The target is the Peptidase M15A C-terminal domain-containing protein.

Target sequence: MQLTENFNKSEFECKDGSVMPYSVLQNVKELAKNLQVLRDYLGVPITLTNGYRSPHYNDVVLPSRGYKTSKNSQHKKGKAGDIKAQGKSPLQVKSAIEHLIATGKMKQGGVGIYKTFIHYDIRGYRARWDYR

Starting minibinder sequence: MKLSKEQKEELDDAIEVVYKKVGVKYPKKQRKALKSDKKAKKFMKSFIEFAKKNGITPPEEAIKGMDEEFLDILYEGAEDLQMELQ

Here is the predicted structure of the unmutated complex.
């Protein structure tokens, strides 16, 4: 299912193959629109390394593997994506997101920078962290 | 700070992930301070300073309230950090 010009629903699906509930799919559609704006701005492909995490995957599977996961994770709502942009550093991607938020072209949300990727979510209020 | 027992456990988990990122053992004494409502805010401020000294910045915006919103933001950051450490 094509969500935007460059983003297909399959790129956001939970790694355990769980079906997206309708409410999650609506959030994923909104997230994809925001990532399309970023993709158009950067001019390079964007890859998601993590998208939707089902309640079972997030709260049962990952903890059973030793991960400490949040009950209220934005990934469980279909509101978050962990992304890389081809040929761009995480800092370059963060700067683009910040600019697009500041100019009203992307929705305000959480932006976390890591060594190899950026977390972006559409929670609607500002949150920032740096774990490089 | 007025967090439930469950919320304190989640906070402790998020902090432990940050200590693992830095490669420093999460001290038992600091875990005890977190469980004290009286000492928790002071500990969180020193935790953020510890993280900054090691080149990382946990979310600071909501530390004033030490409420559910701050906890959700802190835990979200720590959650994704674990995916990178794999």
């Amino acid at each position: 299912m094509q969500l935007t010009e460059n983003f297909n629903k399959s790129e956001f699906e939970c790694k355990d193959g769980s079906v997206m509930p309708y409410s999650v799919l609506q959030n994923v559609k909104e997230l994809a629109k925001n990532l399309q704006v970023l993709r158009d701005y950067l001019g390079v492909p964007i890859t998601l390394t993590n998208g939707y995490r089902s309640p079972h995957y997030n709260d049962v599977v990952l903890p059973s593997r030793g991960y400490k996961t949040s009950k209220n994770s934005q990934h469980k709502k279909g509101k978050a994506g962990d992304i890389k942009a081809q040929g761009k550093s995480p800092l370059q991607v963060k700067s683009a997101i910040e600019h697009l938020i500041a100019t009203g072209k992307m929705k305000q949300g959480g932006v976390g920078i890591y060594k190899t990727f950026i977390h972006y979510d559409i929670r609607g209020y500002r949150a920032r962290w740096d774990y490089r | 700070m007025k967090l439930s027992k469950e919320q304190k456990e989640e906070l402790d988990d998020a902090i432990e992930v940050v200590y693992k990122k830095v490669g420093v053992k999460y001290p038992k004494k600091q875990r005890k301070a977190l469980k004290s409502d009286k000492k928790a805010k002071k500990f969180m401020k020193s935790f953020i300073e510890f993280a900054k000294k090691n080149g990382i910045t946990p979310p600071e915006e909501a530390i004033k309230g030490m409420d559910e919103e701050f906890l959700d933001i802190l835990y979200e950051g720590a959650e994704d950090l674990q995916m990178e450490l794999q």

All structures and binding effects here are model predictions, and experiments might show something different.

Round 1 makes the replacements E76->Q and M83->V in the starting binder, the first baseline. E76 hydrogen-bonds to target S73 and the Q74 backbone and lies against H119 and W129, while M83 touches target Y67. Predicted binding drops, and both are discarded. The variant cannot be placed reliably on the target, so its contacts are unknown and either change could be responsible.

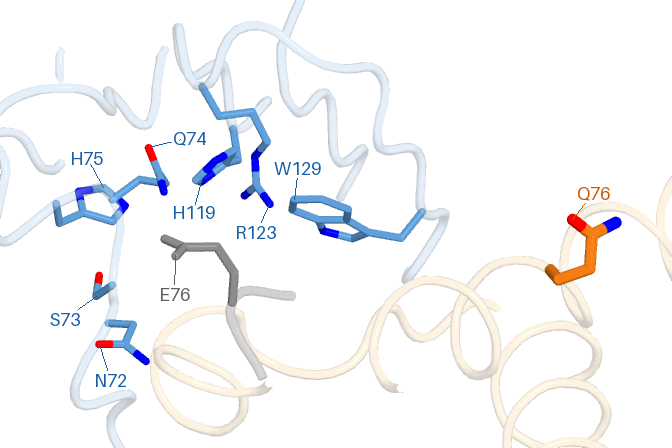
E76->Q overlaid on the baseline pose near target S73, Q74, H119 and W129, with the old side chain gray, the new one orange and target residues blue. Each close-up shows one of several predicted models, with close polar atoms joined by dashes; the text goes by what most predictions agree on, which may be fewer bonds.

Round 2 combines E10->W, T57->K, I73->F and E76->H. Binder E10 grazes target K71, T57 pairs its backbone with that of target D130, and I73 and E76 both meet target W129. Against the baseline, the set is predicted to leave a poorer binder and is dropped. No dependable pose emerges. Larger rings may crowd the surface around target W129, but neither is tested alone.

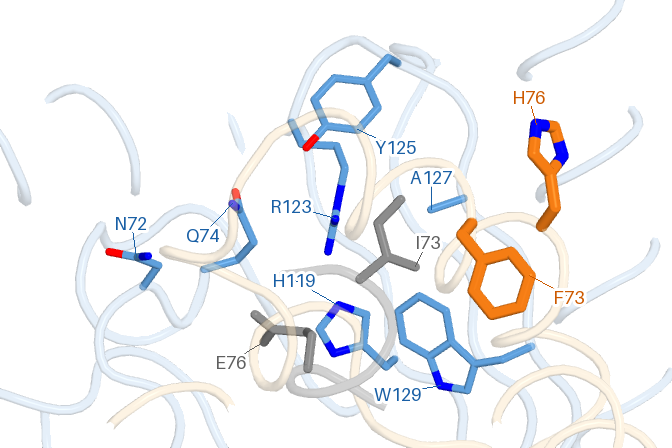
E76->H and I73->F overlaid on the baseline pose near target H119, R123, A127 and W129.

Round 3 introduces E6->K, P58->I, Y75->L and Q82->E. Binder E6 forms a salt bridge with target K71 and P58 rests on target Y131, while Y75 and Q82 hydrogen-bond to the target backbone at T69 and K68, respectively. The computed effect is lower affinity, so the baseline stands. The pose is uncertain, and repulsion between binder K6 and target K71 is only one possible cause.

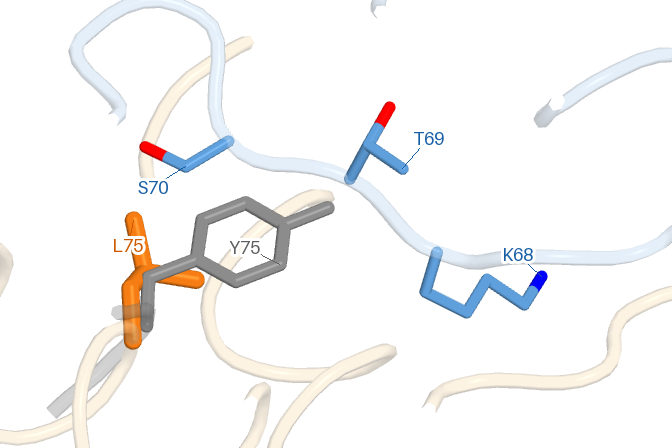
Y75->L overlaid on the baseline pose beside target K68, T69 and S70.

Round 4 tests K21->Q, E76->Q, A78->V and L81->N. Binder K21 hydrogen-bonds to the backbone of target Y131, A78 brushes that residue, L81 lies against target Y114 and Y131, and E76 bonds to target S73. Placed in the baseline, the set shifts predicted binding unfavorably and is not kept. There is no trustworthy pose to inspect, though a polar asparagine plausibly suits the tyrosines less well than leucine.

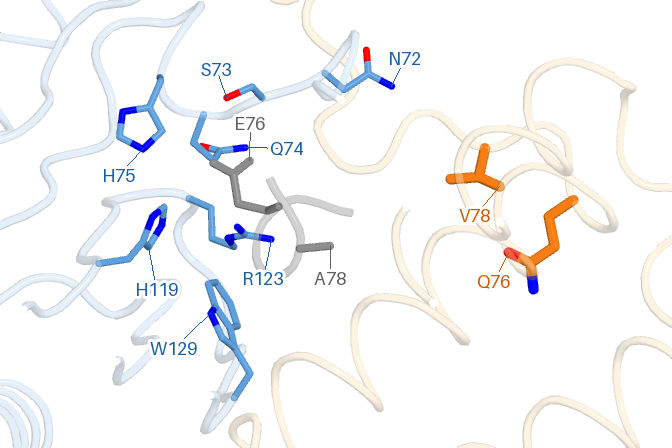
E76->Q and A78->V overlaid on the baseline pose, with target S73, Q74, H119 and W129.

Round 5 pairs Y75->K with E79->Q, both in binder helix 5. Y75 covers the target loop from K68 to S70, and E79 forms a salt bridge with target R53. The prediction is weakened binding relative to the baseline, and the pair is set aside. Its placement is unresolved, but a lysine near target K68 could be repelled.

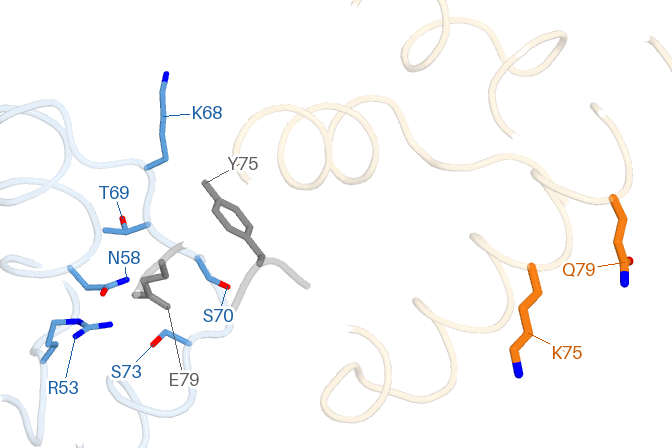
E79->Q and Y75->K overlaid on the baseline pose near target R53, K68, T69 and S70.

Round 6 makes K21->W, T57->N, Y75->T and E84->L. Binder K21, T57 and Y75 bond to the target backbone at Y131, D130 and T69, respectively, and E84 hydrogen-bonds to the target loop at K115 and T116. Versus the baseline, this variant is expected to be the weaker binder and is rejected. With scattered changes and no reliable pose, the cause stays open.

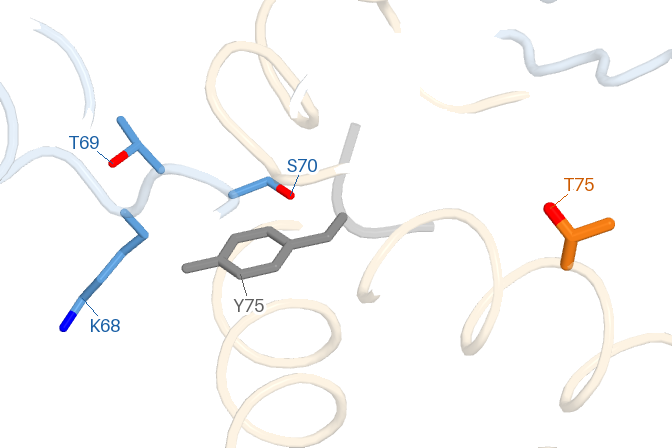
Y75->T overlaid on the baseline pose beside target K68, T69 and S70.

Round 7 makes V18->I in helix 1 and I73->V in helix 5. V18 only just reaches target Y131, and I73 sits on target A127 and W129. Predicted binding rises sharply, and this variant becomes the baseline.

I18 now rests against target Y131, while V73 keeps the old partners and adds target Y125. Binder Q86 loses its hydrogen bond to target Y67. Adding a carbon at one site and removing one at the other may improve the fit to these aromatic residues, although the two contributions cannot be separated.

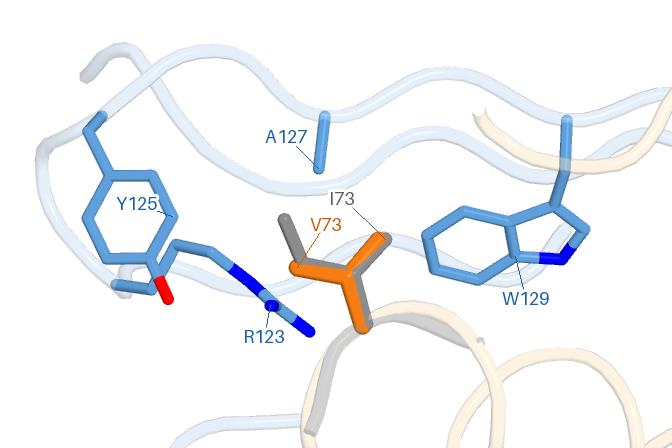
I73->V among target R123, Y125, A127 and W129.

Round 8 combines E16->Y in helix 1 with E69->Q in helix 5. E16 lightly touches target K68, and E69 lies against target Y125. The pair is predicted to leave a much poorer binder than the baseline and is discarded. Y16 leans on target K68, Q69 retains target Y125, and binder Q86 regains its hydrogen bond, so the contacts do not explain the loss. Removing negative charge near a surface rich in lysine and arginine might contribute.

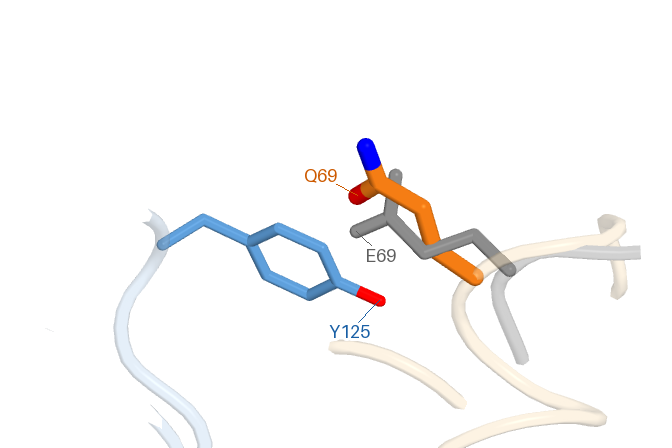
E69->Q beside target Y125.

Round 9 tests V73->T alone, where valine contacts target Y125, A127 and W129. The replacement lowers modelled affinity, and the baseline keeps valine. T73 hydrogen-bonds to target R123 and still meets W129, but loses Y125 and A127. Threonine trades a methyl group for a hydroxyl, and here the new bond apparently does not repay the lost nonpolar contact.

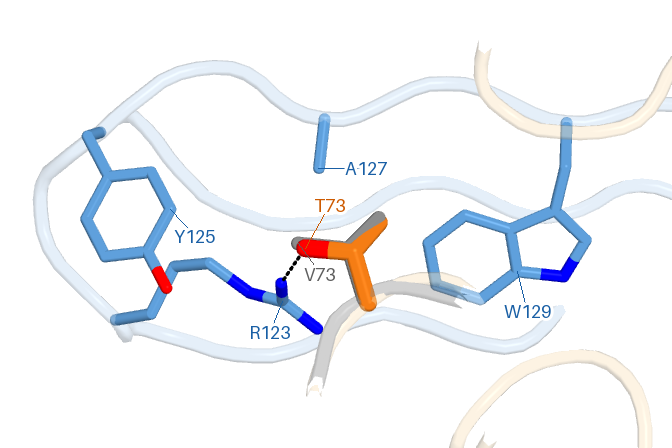
V73->T among target R123, Y125, A127 and W129.

Round 10 makes T57->N in a binder loop whose backbone hydrogen-bonds to that of target D130. Placed in the baseline, it shifts computed binding unfavorably and is dropped. The backbone bond persists, leaving no explanation in the contacts. The branched threonine may simply hold the loop's shape better.

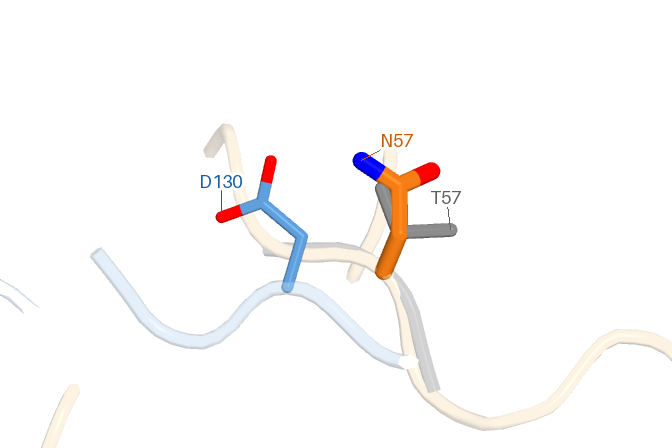
T57->N beside target D130.

Round 11 introduces D13->N, E69->N, V73->T and Y75->A. Binder D13 forms a salt bridge with target K68, E69 and V73 both touch target Y125, and Y75 spans target K68 to S70. The prediction is improved binding, and all four enter the baseline.

N13 still touches target K68 without the salt bridge, N69 gains a hydrogen bond to target Y125, T73 bonds to target R123, and A75 retains only target S70. Binder E76 leaves target W129 and comes close to the like-charged D121. Since V73->T alone is unfavorable, the other replacements probably outweigh it or alter its surroundings, but none can be credited individually.

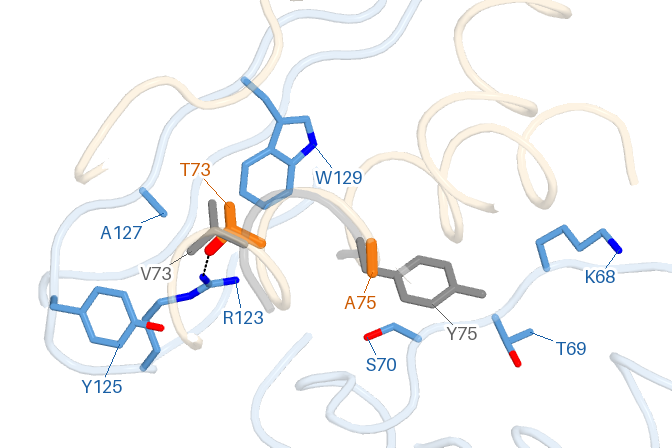
V73->T and Y75->A with target K68, T69, S70, R123, Y125 and W129.

Round 12 tests P58->M, at a loop proline resting on target Y131. Versus the baseline, the variant is expected to be the weaker binder, and proline stays. M58 still touches target Y131, and binder T57 gains contact with target D130. The contacts thus show no loss, which suggests that proline's rigidity matters.

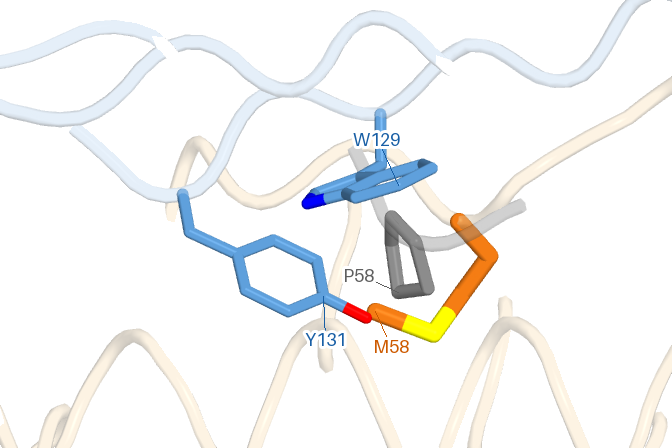
P58->M near target W129 and Y131.

Round 13 makes E61->R in helix 4, where glutamate forms a salt bridge with target R126. Predicted binding drops, and the replacement is rejected. R61 finds no stable partner, and binder P58 loses contact with target Y131. Turning an attraction into a repulsion between arginines is the likely cost.

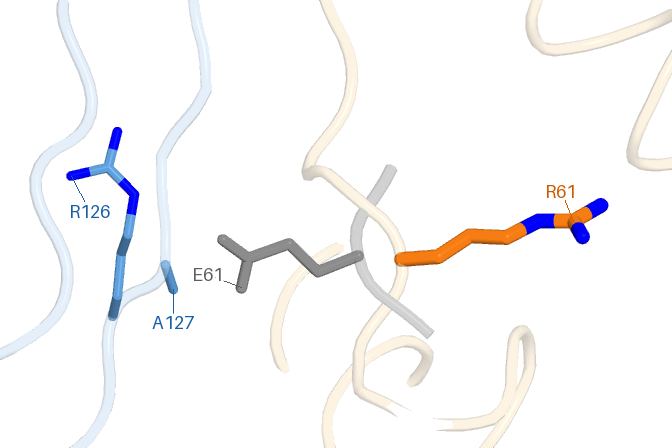
E61->R near target R126 and A127.

Round 14 pairs P58->Q with A78->W. Both original residues meet target Y131, A78 only marginally. Against the baseline, the pair is predicted to leave a far poorer binder and is not kept. No credible pose is found. A looser loop and a bulky tryptophan in alanine's small space could each contribute.

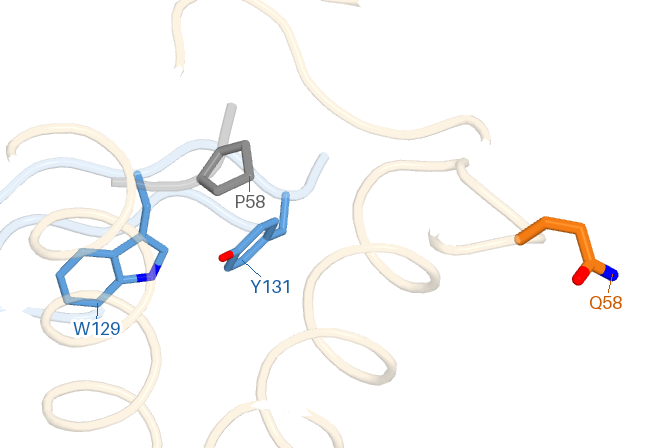
P58->Q overlaid on the baseline pose near target W129 and Y131.

Round 15 tests E61->I, again at the glutamate paired with target R126. The computed effect is lower affinity, so glutamate stays. I61 touches target Y125 and A127, and new hydrogen bonds join the backbones of binder E60 and target R128 and link binder E79 to target N58. However, both replacements at position 61 lose the salt bridge and the contact of binder P58 with target Y131, which probably outweighs such gains.

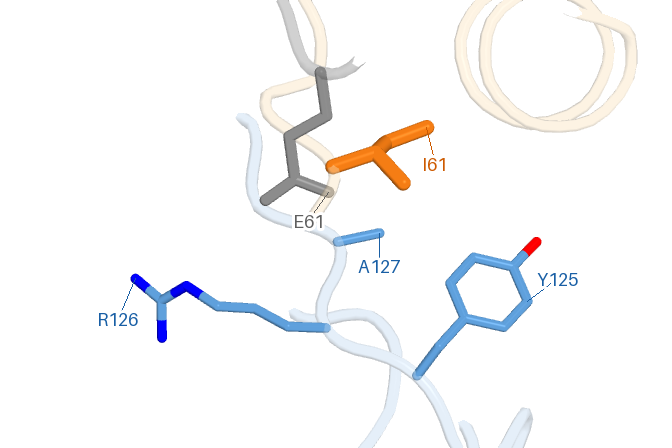
E61->I near target Y125, R126 and A127.

Round 16 makes E79->Q alone. E79 forms a salt bridge with target R53, touches T69, and hydrogen-bonds to S73 and the S70 backbone. Placed in the baseline, the replacement shifts predicted binding favorably and is kept.

Q79 gives up target R53 and S73, retains T69 and the S70 backbone bond, and gains a hydrogen bond to N58. Binder E76 returns to target W129 but loses a salt bridge with R123. A neutral amide may ease charge crowding beside binder E76 and D80 while still forming hydrogen bonds. The loss in round 5 may therefore reflect Y75->K or the different baseline.

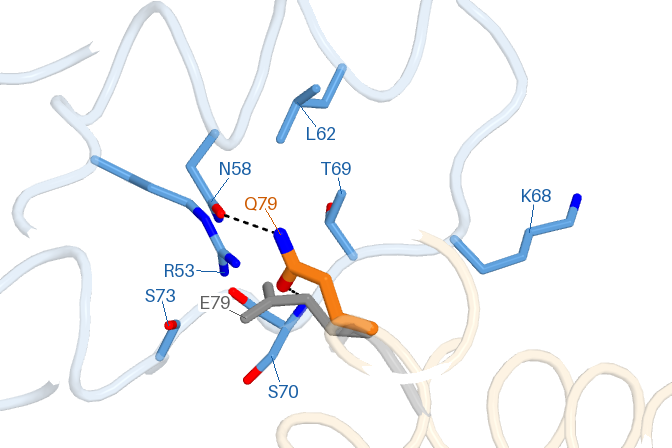
E79->Q among target R53, N58, T69, S70 and S73.

The best design overall is the round 16 variant, carrying D13->N, V18->I, E69->N, I73->T, Y75->A and E79->Q. It is predicted to bind far better than the start, with a confidently modelled interface.

Final sequence: MKLSKEQKEELDNAIEVIYKKVGVKYPKKQRKALKSDKKAKKFMKSFIEFAKKNGITPPEEAIKGMDENFLDTLAEGAQDLQMELQ

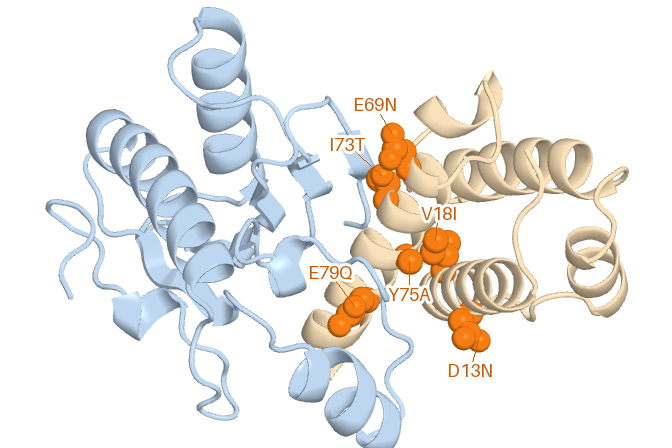
The whole final complex, with the target pale blue, the binder pale orange and side chains that differ from the start as orange spheres.

The predictions favor an interface carried by binder helix 5. E76 engages target S73, Q74 and W129, D80 engages target R53, H75 and H119, L81 lies on target Y114 and Y131, and E84 bonds to target K115 and T116. These acids and the leucine persist throughout, though none is tested alone. Nearby, glutamine is preferred to glutamate at binder position 79. The small A75 and the amides N13 and N69 are favored as part of a group with T73, although valine beats threonine in the only direct comparison at that position.

Around target Y131, the predictions favor proline at binder position 58, threonine at 57 and, as introduced together with V73, isoleucine at 18. Glutamate is preferred at binder position 61, even though its salt bridge is not among the final contacts. They argue against arginine or isoleucine there and against replacing the loop proline. More tentatively, because the evidence comes from combined replacements, they also disfavor enlarging binder A78, placing an aromatic ring at 16 or 73, and removing the charge of E76.